Designing a minibinder against a hemerythrin-like protein

An aspartate sits near the middle of a largely helical surface on the target, a hemerythrin-like domain-containing protein from Burkholderiaceae. To one side lies a loop, and to the other a patch of hydrophobic side chains edged with glutamates. None of the binders described here has been made or tested, so all structures and binding effects are computed predictions.

Target sequence: MQDLSTELAPELKLDDPFVDAVHTEFVQLLDAAARADDAHFLQAYDVWMDHCRQHFEREERWMASTKFGPQYCHAADHNEVLKVAADVREKLARDAQFELGRRLLVEVAEWFDQHVRTMDSMMVSHLKMLNFAMVDVPTEA

Starting binder, 83 residues: SDFIEILILKQQIRNLKKLLKGMAKNGDFNEIWVEQYAQYVAKKVKDNPELKKELKEMLEELSEEFPDNEKVQKIIDKILKML

Backbone model:
Amino acid sequence: MQDLSTELAPELKLDDPFVDAVHTEFVQLLDAAARADDAHFLQAYDVWMDHCRQHFEREERWMASTKFGPQYCHAADHNEVLKVAADVREKLARDAQFELGRRLLVEVAEWFDQHVRTMDSMMVSHLKMLNFAMVDVPTEA
Amino acid sequence: SDFIEILILKQQIRNLKKLLKGMAKNGDFNEIWVEQYAQYVAKKVKDNPELKKELKEMLEELSEEFPDNEKVQKIIDKILKML
Repeated sequence: MQDLSTELAPELKLDDPFVDAVHTEFVQLLDAAARADDAHFLQAYDVWMDHCRQHFEREERWMASTKFGPQYCHAADHNEVLKVAADVREKLARDAQFELGRRLLVEVAEWFDQHVRTMDSMMVSHLKMLNFAMVDVPTEA
Repeated sequence: SDFIEILILKQQIRNLKKLLKGMAKNGDFNEIWVEQYAQYVAKKVKDNPELKKELKEMLEELSEEFPDNEKVQKIIDKILKML
């Protein structure tokens, strides 16, 4: 149950209903992890990480299917955050380093703001110019 | 904290290098967004001497690699002045 409504900052909206909804969920899950006490932190962290993986994978599929030139730089930006988050997750699970985990979330929030303003903005502009439907496309049979 | 930020920013310096190279070779790379990314990276590294040095060295390398590319040179000059 969502206890507080967290809105995506207006300057981060890319004017696509699916993309803006997924980015809103990213912000909400990041905030939920930040608000969790230590006993529940790893669980909330994992929910946020799973959303990240799905979100990033989806964008990378869109960029690949439309042959977007900057796709490798965009994917590298994704992969570094996931790699650092995985390294921090290991320390959370093994050594209970909750302060490190909470610092990661602060850095991710700052990263997300600029990633959306730059990398995602470029991608969405490209996809709109191609009339590409930015949706969670199911696997075709 | 400093470790997490450094790892993310090192990758972002590498991304900026690839974006500038891509812009020099390919029309798909929007100059305005590449500059915005460059300004972001510059702002984030300016107070970290190691990262600032890494960014400056990368930009100087690209300036020599693309000496006649006006778009690349314009962005490099602007970013170096920020540092």

The binder meets this surface with its first two helices and the loop between them. Each candidate is made from the baseline, the best design so far, and compared with it.

Is mutating the binder's phenylalanine 29 to tyrosine and tryptophan 33 to lysine likely to make it stickier toward the target? Yes, likely far stickier. In the binder's loop, Tyr29 keeps the old contacts with the target's Gly69 and Pro70 and adds a hydrogen bond to the Gly69 backbone, as does neighboring Asp28. On the second helix, Lys33 still lies against the target's Ser121 and Met122, but now hydrogen-bonds to Ser121 and the Arg117 backbone. The added bonds may explain the gain, though neither mutation can be credited alone. This candidate becomes the baseline.

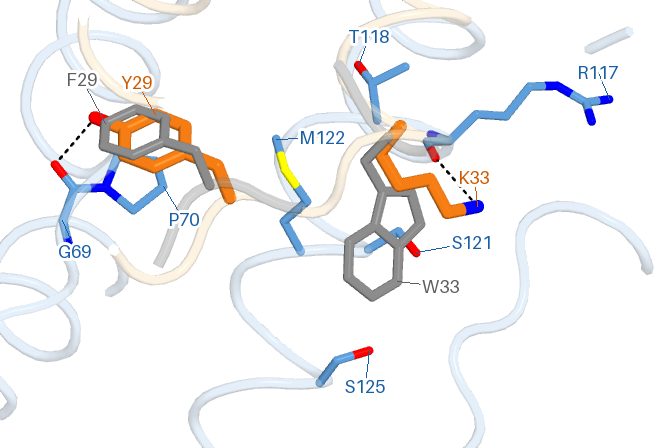
Tryptophan 33 to lysine and phenylalanine 29 to tyrosine near the target's Gly69, Pro70, Arg117, Ser121 and Met122, with old side chains gray, new ones orange and target residues blue. These views use one predicted model apiece and draw its polar contacts as dashes; the text counts only contacts that most of the models share.

Does changing the binder's aspartate 28 to threonine and lysine 33 to arginine leave binding intact? No, predicted binding is severely impaired. Thr28 loses the aspartate's hold on the target's Gly69 and Pro70. Arg33 keeps the positive charge and the bond to the target's Ser121, but not the bond to Arg117. The loosened loop may matter as much as the bulkier cation.

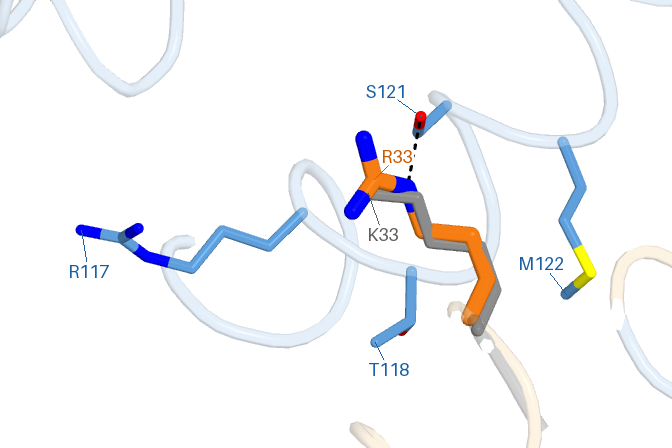
Lysine 33 to arginine, with the target's Arg117, Thr118, Ser121 and Met122.

Would glutamine 12 to glutamate with tyrosine 37 to alanine leave the binder binding any differently from the baseline? Yes, far more weakly in the prediction. On the second helix, Tyr37 hydrogen-bonds to the target's central aspartate, Asp77, and rests against Gln114, Thr118 and Met119, whereas alanine reaches only Thr118. On the first helix, Glu12 gains a bond to the target's Trp111 but brings negative charge close to Asp77. Both lost contact and repulsion could contribute.

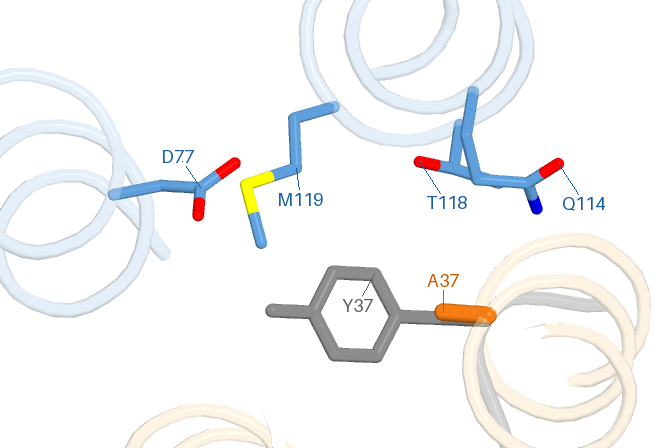
Tyrosine 37 to alanine, with the target's Asp77, Gln114, Thr118 and Met119.

What happens to affinity when the binder's aspartate 28 and tyrosine 29 both become isoleucine? Predicted affinity falls sharply. Both hydrogen bonds to the target's Gly69 backbone vanish, and of the two new residues only Ile29 touches the target steadily, at Pro70. Hydrocarbon side chains cannot hydrogen-bond to exposed backbone, which probably makes them poor partners for this loop.

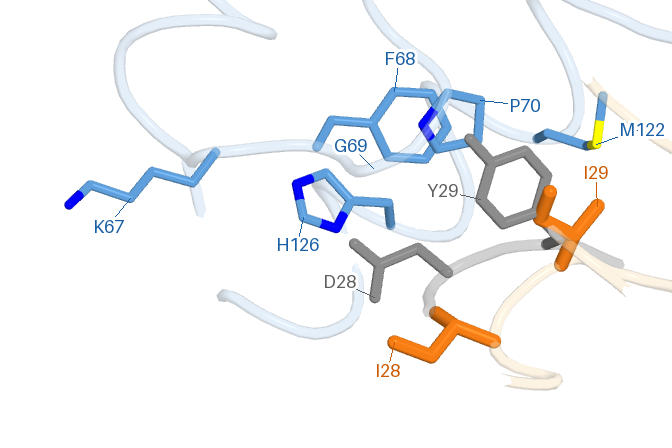
Tyrosine 29 and aspartate 28 to isoleucine, with the target's Lys67, Phe68, Gly69 and Pro70.

If we swap the binder's tyrosine 29 to leucine and lysine 33 to aspartate, does it hold onto the target any differently? Yes, it is predicted to lose much of its hold. Leu29 retains contact with the target's Pro70, but neither it nor the binder's Asp28 bonds to Gly69. Asp33 only grazes the target's Thr118, Ser121 and Met122, perhaps because it is too short to lie along them.

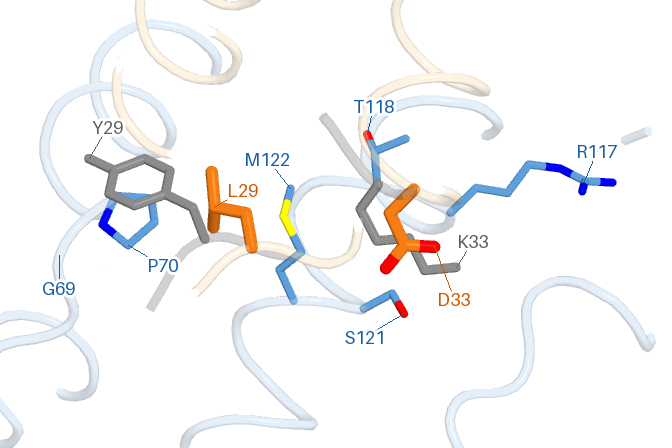
Lysine 33 to aspartate and tyrosine 29 to leucine, with the target's Gly69, Pro70, Ser121 and Met122.

Is changing the binder's tyrosine 29 to phenylalanine and tyrosine 37 to histidine neutral for binding? No, it is predicted to be detrimental. Lacking a hydroxyl, Phe29 touches the target's Pro70 and Cys73 without bonding to Gly69. The smaller His37 keeps contact with the target's Thr118 but loses Asp77, Gln114 and Met119. A ring alone does not seem to do a tyrosine's work here.

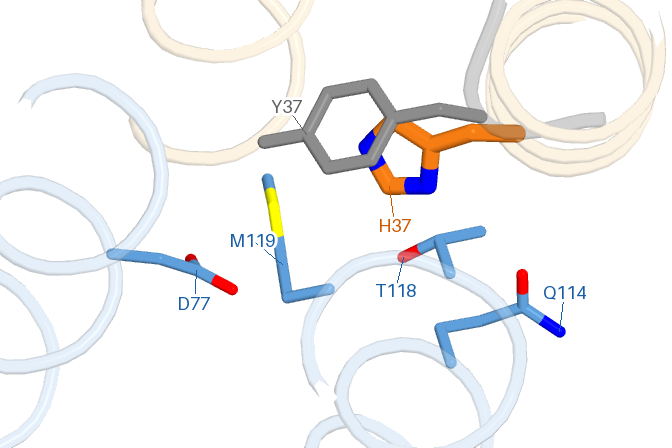
Tyrosine 37 to histidine, with the target's Asp77, Gln114, Thr118 and Met119.

Is mutating the binder's isoleucine 8 to phenylalanine and tyrosine 40 to glycine likely to make it stickier? Yes, likely stickier. On the first helix, Ile8 only skims the target, while Phe8 settles among its Val81, Val84, Leu104, Val108 and Trp111, flanked by Glu80 and Glu107. On the second helix, Gly40 gives up most of the tyrosine's contact with the target's Gln114. The binder's Gln11 and Asn15 also gain bonds to Asp77. Covering the hydrophobic patch is a plausible cause, though the glycine may contribute. Both mutations carry forward into the new baseline.

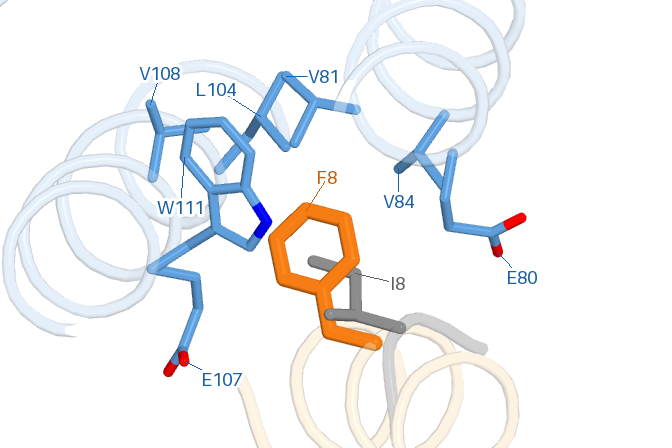
Isoleucine 8 to phenylalanine, with the target's Val81, Val84, Leu104, Val108 and Trp111.

Does changing the binder's tyrosine 37 to methionine and valine 41 to arginine leave binding intact? No, computed binding is badly impaired. Met37 keeps contact with the target's Thr118 and Met119 but loses Gln114 and the bond to Asp77, suggesting that hydrophobic contact is not enough here. A turn along the helix, Val41 brushes the target's Gln114, while arginine finds no lasting partner.

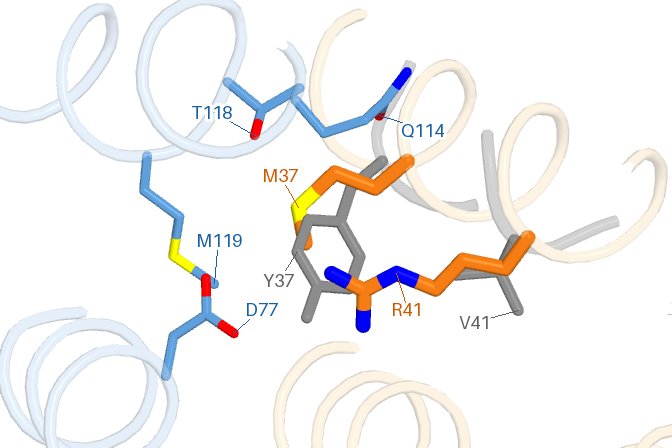
Tyrosine 37 to methionine and valine 41 to arginine, with the target's Asp77, Gln114, Thr118 and Met119.

Would leucine 19 to methionine with valine 34 to leucine leave the binder binding any differently? Yes, it is expected to bind far more weakly. On the first helix, Met19 touches the target's Cys73 and Met119 just as leucine does, and position 34 makes no regular contact either way. These local contacts do not explain the drop. Elsewhere, the binder's Gln11 and Tyr29 lose their hydrogen bonds to the target, so the effect may be indirect.

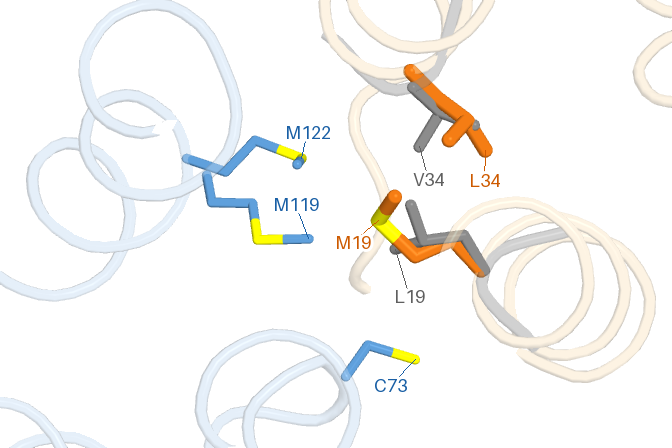
Leucine 19 to methionine and valine 34 to leucine, with the target's Cys73, Met119 and Met122.

What happens to affinity when glutamate 5 to glutamine and glutamine 11 to alanine are introduced into the binder's first helix? Predicted affinity holds about steady. Gln5 removes a negative charge near the target's Glu107 and Glu110. Ala11 still touches the target's Glu80 but gives up bonds to Asp77 and the Ala76 backbone. The effects may cancel, or both may be small. The baseline stays as it is.

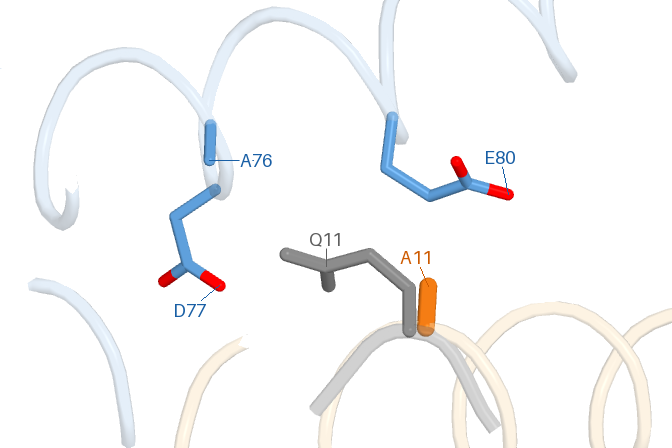
Glutamine 11 to alanine, with the target's Ala76, Asp77 and Glu80.

If we swap the binder's arginine 14 to serine and asparagine 30 to glutamate, does it hold on any differently? Not really; the predicted hold is about the same. Arg14, on the first helix, has only a glancing contact with the target's Glu80 to lose. In the loop, Glu30 leans on the target's Met122 as asparagine does. Both positions appear tolerant, and neither mutation is kept.

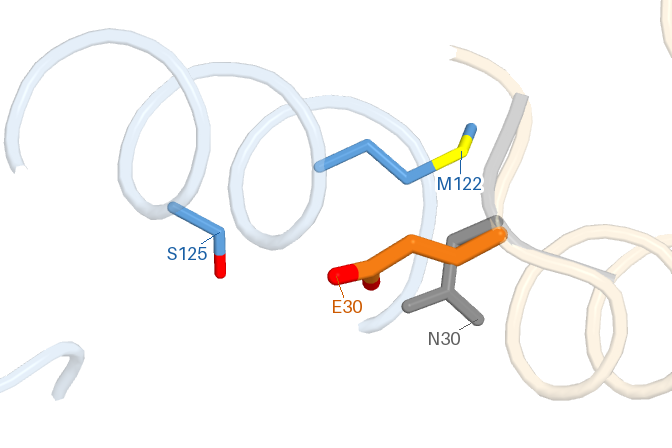
Asparagine 30 to glutamate, with the target's Met122 and Ser125.

Is changing the binder's leucine 19 to methionine and valine 41 to tyrosine neutral for binding? No, the prediction is that it is detrimental. Met19 again keeps leucine's partners, and Tyr41 makes fuller contact with the target's Gln114. However, the binder's Phe8 loses touch with the target's Glu80, Val81 and Val108. Both candidates carrying Met19 fall behind, which casts suspicion on it without isolating it.

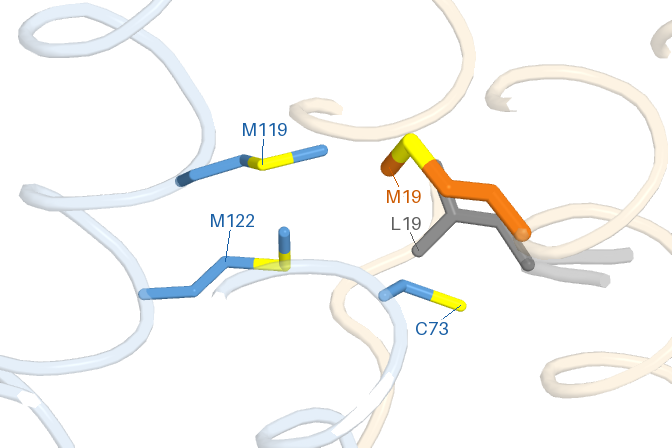
Leucine 19 to methionine, with the target's Cys73, Met119 and Met122.

Is mutating the binder's tyrosine 29 to tryptophan and lysine 33 to threonine likely to make it stickier? No, likely far less sticky. Trp29 covers the target's Gly69 and Pro70 but lacks tyrosine's backbone bond. In this baseline, Lys33 lies along the target's Thr118, Ser121 and Met122 without its earlier hydrogen bonds, and the shorter threonine loses Ser121. The binder's Gln11 and Asn15 also lose their bonds to Asp77, so the damage seems to spread.

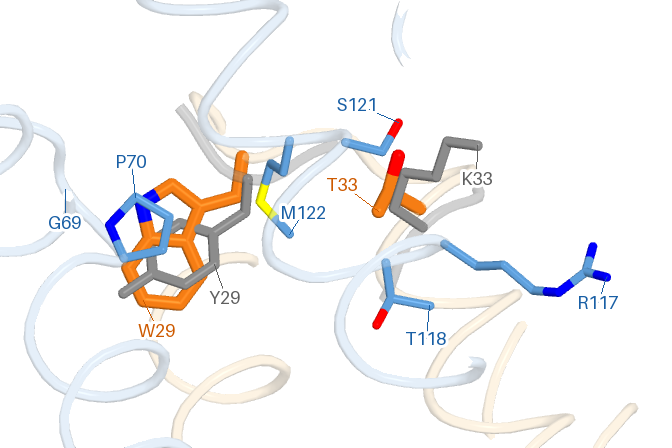
Lysine 33 to threonine and tyrosine 29 to tryptophan, with the target's Gly69, Pro70, Thr118, Ser121 and Met122.

Does changing the binder's asparagine 15 to threonine and tyrosine 37 to glutamine leave binding intact? No, modelled binding suffers greatly. On the first helix, Asn15 bonds to both the target's Asp77 and its Cys73 backbone, while threonine keeps only Asp77. Gln37 forms bonds to the target's Gln114 and Thr118 but loses Asp77 and Met119. The new bonds apparently cannot replace the lost links.

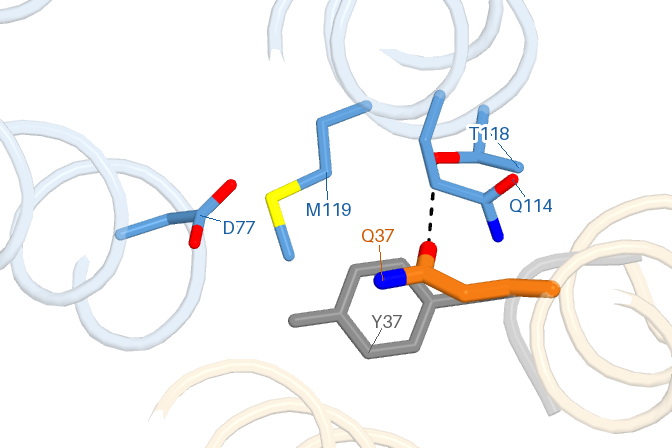
Tyrosine 37 to glutamine, with the target's Asp77, Gln114, Thr118 and Met119.

Would glutamine 12 to arginine with tyrosine 29 to threonine leave the binder binding any differently? Yes, far more weakly, as modelled. Like glutamine, Arg12 only brushes the target's Trp111 and Gln114, and it nears Glu110 without forming a salt bridge. Thr29 loses its hold on the target's Gly69 and Pro70, and the binder shifts position on the target. A hydroxyl on so short a side chain probably cannot reach the loop.

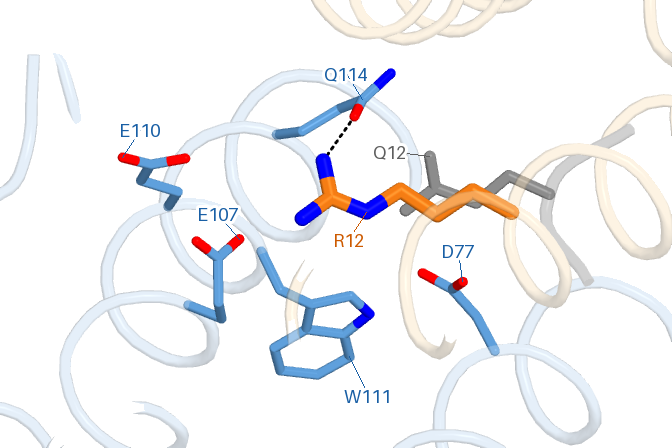
Glutamine 12 to arginine, with the target's Asp77, Glu110, Trp111 and Gln114.

What happens to affinity when serine 1 to tyrosine and lysine 33 to glutamine are introduced into the binder? Predicted affinity falls steeply. At the start of the chain, Tyr1 loses serine's faint contact with the target's Arg103. Gln33 keeps contact with the target's Met122 and bonds to Ser121, but loses Thr118. These modest changes do not readily explain so large a drop, though the binder's Gln11 and Tyr37 also lose contacts around Asp77.

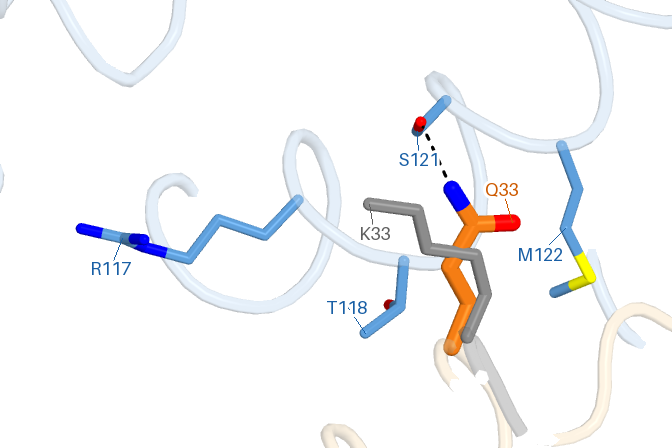
Lysine 33 to glutamine, with the target's Arg117, Thr118, Ser121 and Met122.

The best design overall carries isoleucine 8 to phenylalanine, phenylalanine 29 to tyrosine, tryptophan 33 to lysine and tyrosine 40 to glycine. It is predicted to bind far better than the starting binder, and its interface is modelled with confidence.

Final binder: SDFIEILFLKQQIRNLKKLLKGMAKNGDYNEIKVEQYAQGVAKKVKDNPELKKELKEMLEELSEEFPDNEKVQKIIDKILKML

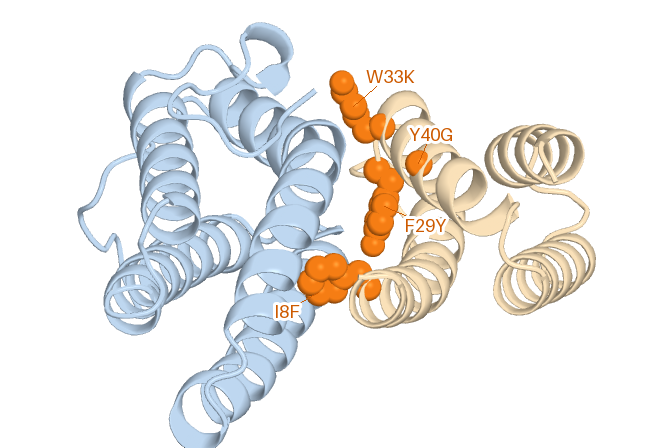
The whole final complex, with the target pale blue, the binder pale orange and side chains that differ from the start as orange spheres.

Because mutations come in pairs, preferences at single positions remain inferences. The predictions favor a large hydrophobic ring at binder position 8, covering the target's patch around Val84, Leu104 and Trp111 alongside the binder's Ile4 and Leu7. They favor the binder's Tyr37 and Asn15 as hydrogen-bond partners for the target's Asp77, and its Asp28 and Tyr29 for the Gly69 backbone. At position 33 they favor lysine's long, slender chain along the target's Ser121 and Met122, and at position 19, leucine against Cys73 and Met119.

Binder positions 5, 11, 14 and 30 appear more forgiving, and position 40 can do without a side chain. The predictions argue against replacing Tyr29, Lys33 or Tyr37, even with similar residues, against giving up hydrogen bonds to the target's loop, and against placing negative charge beside its Asp77.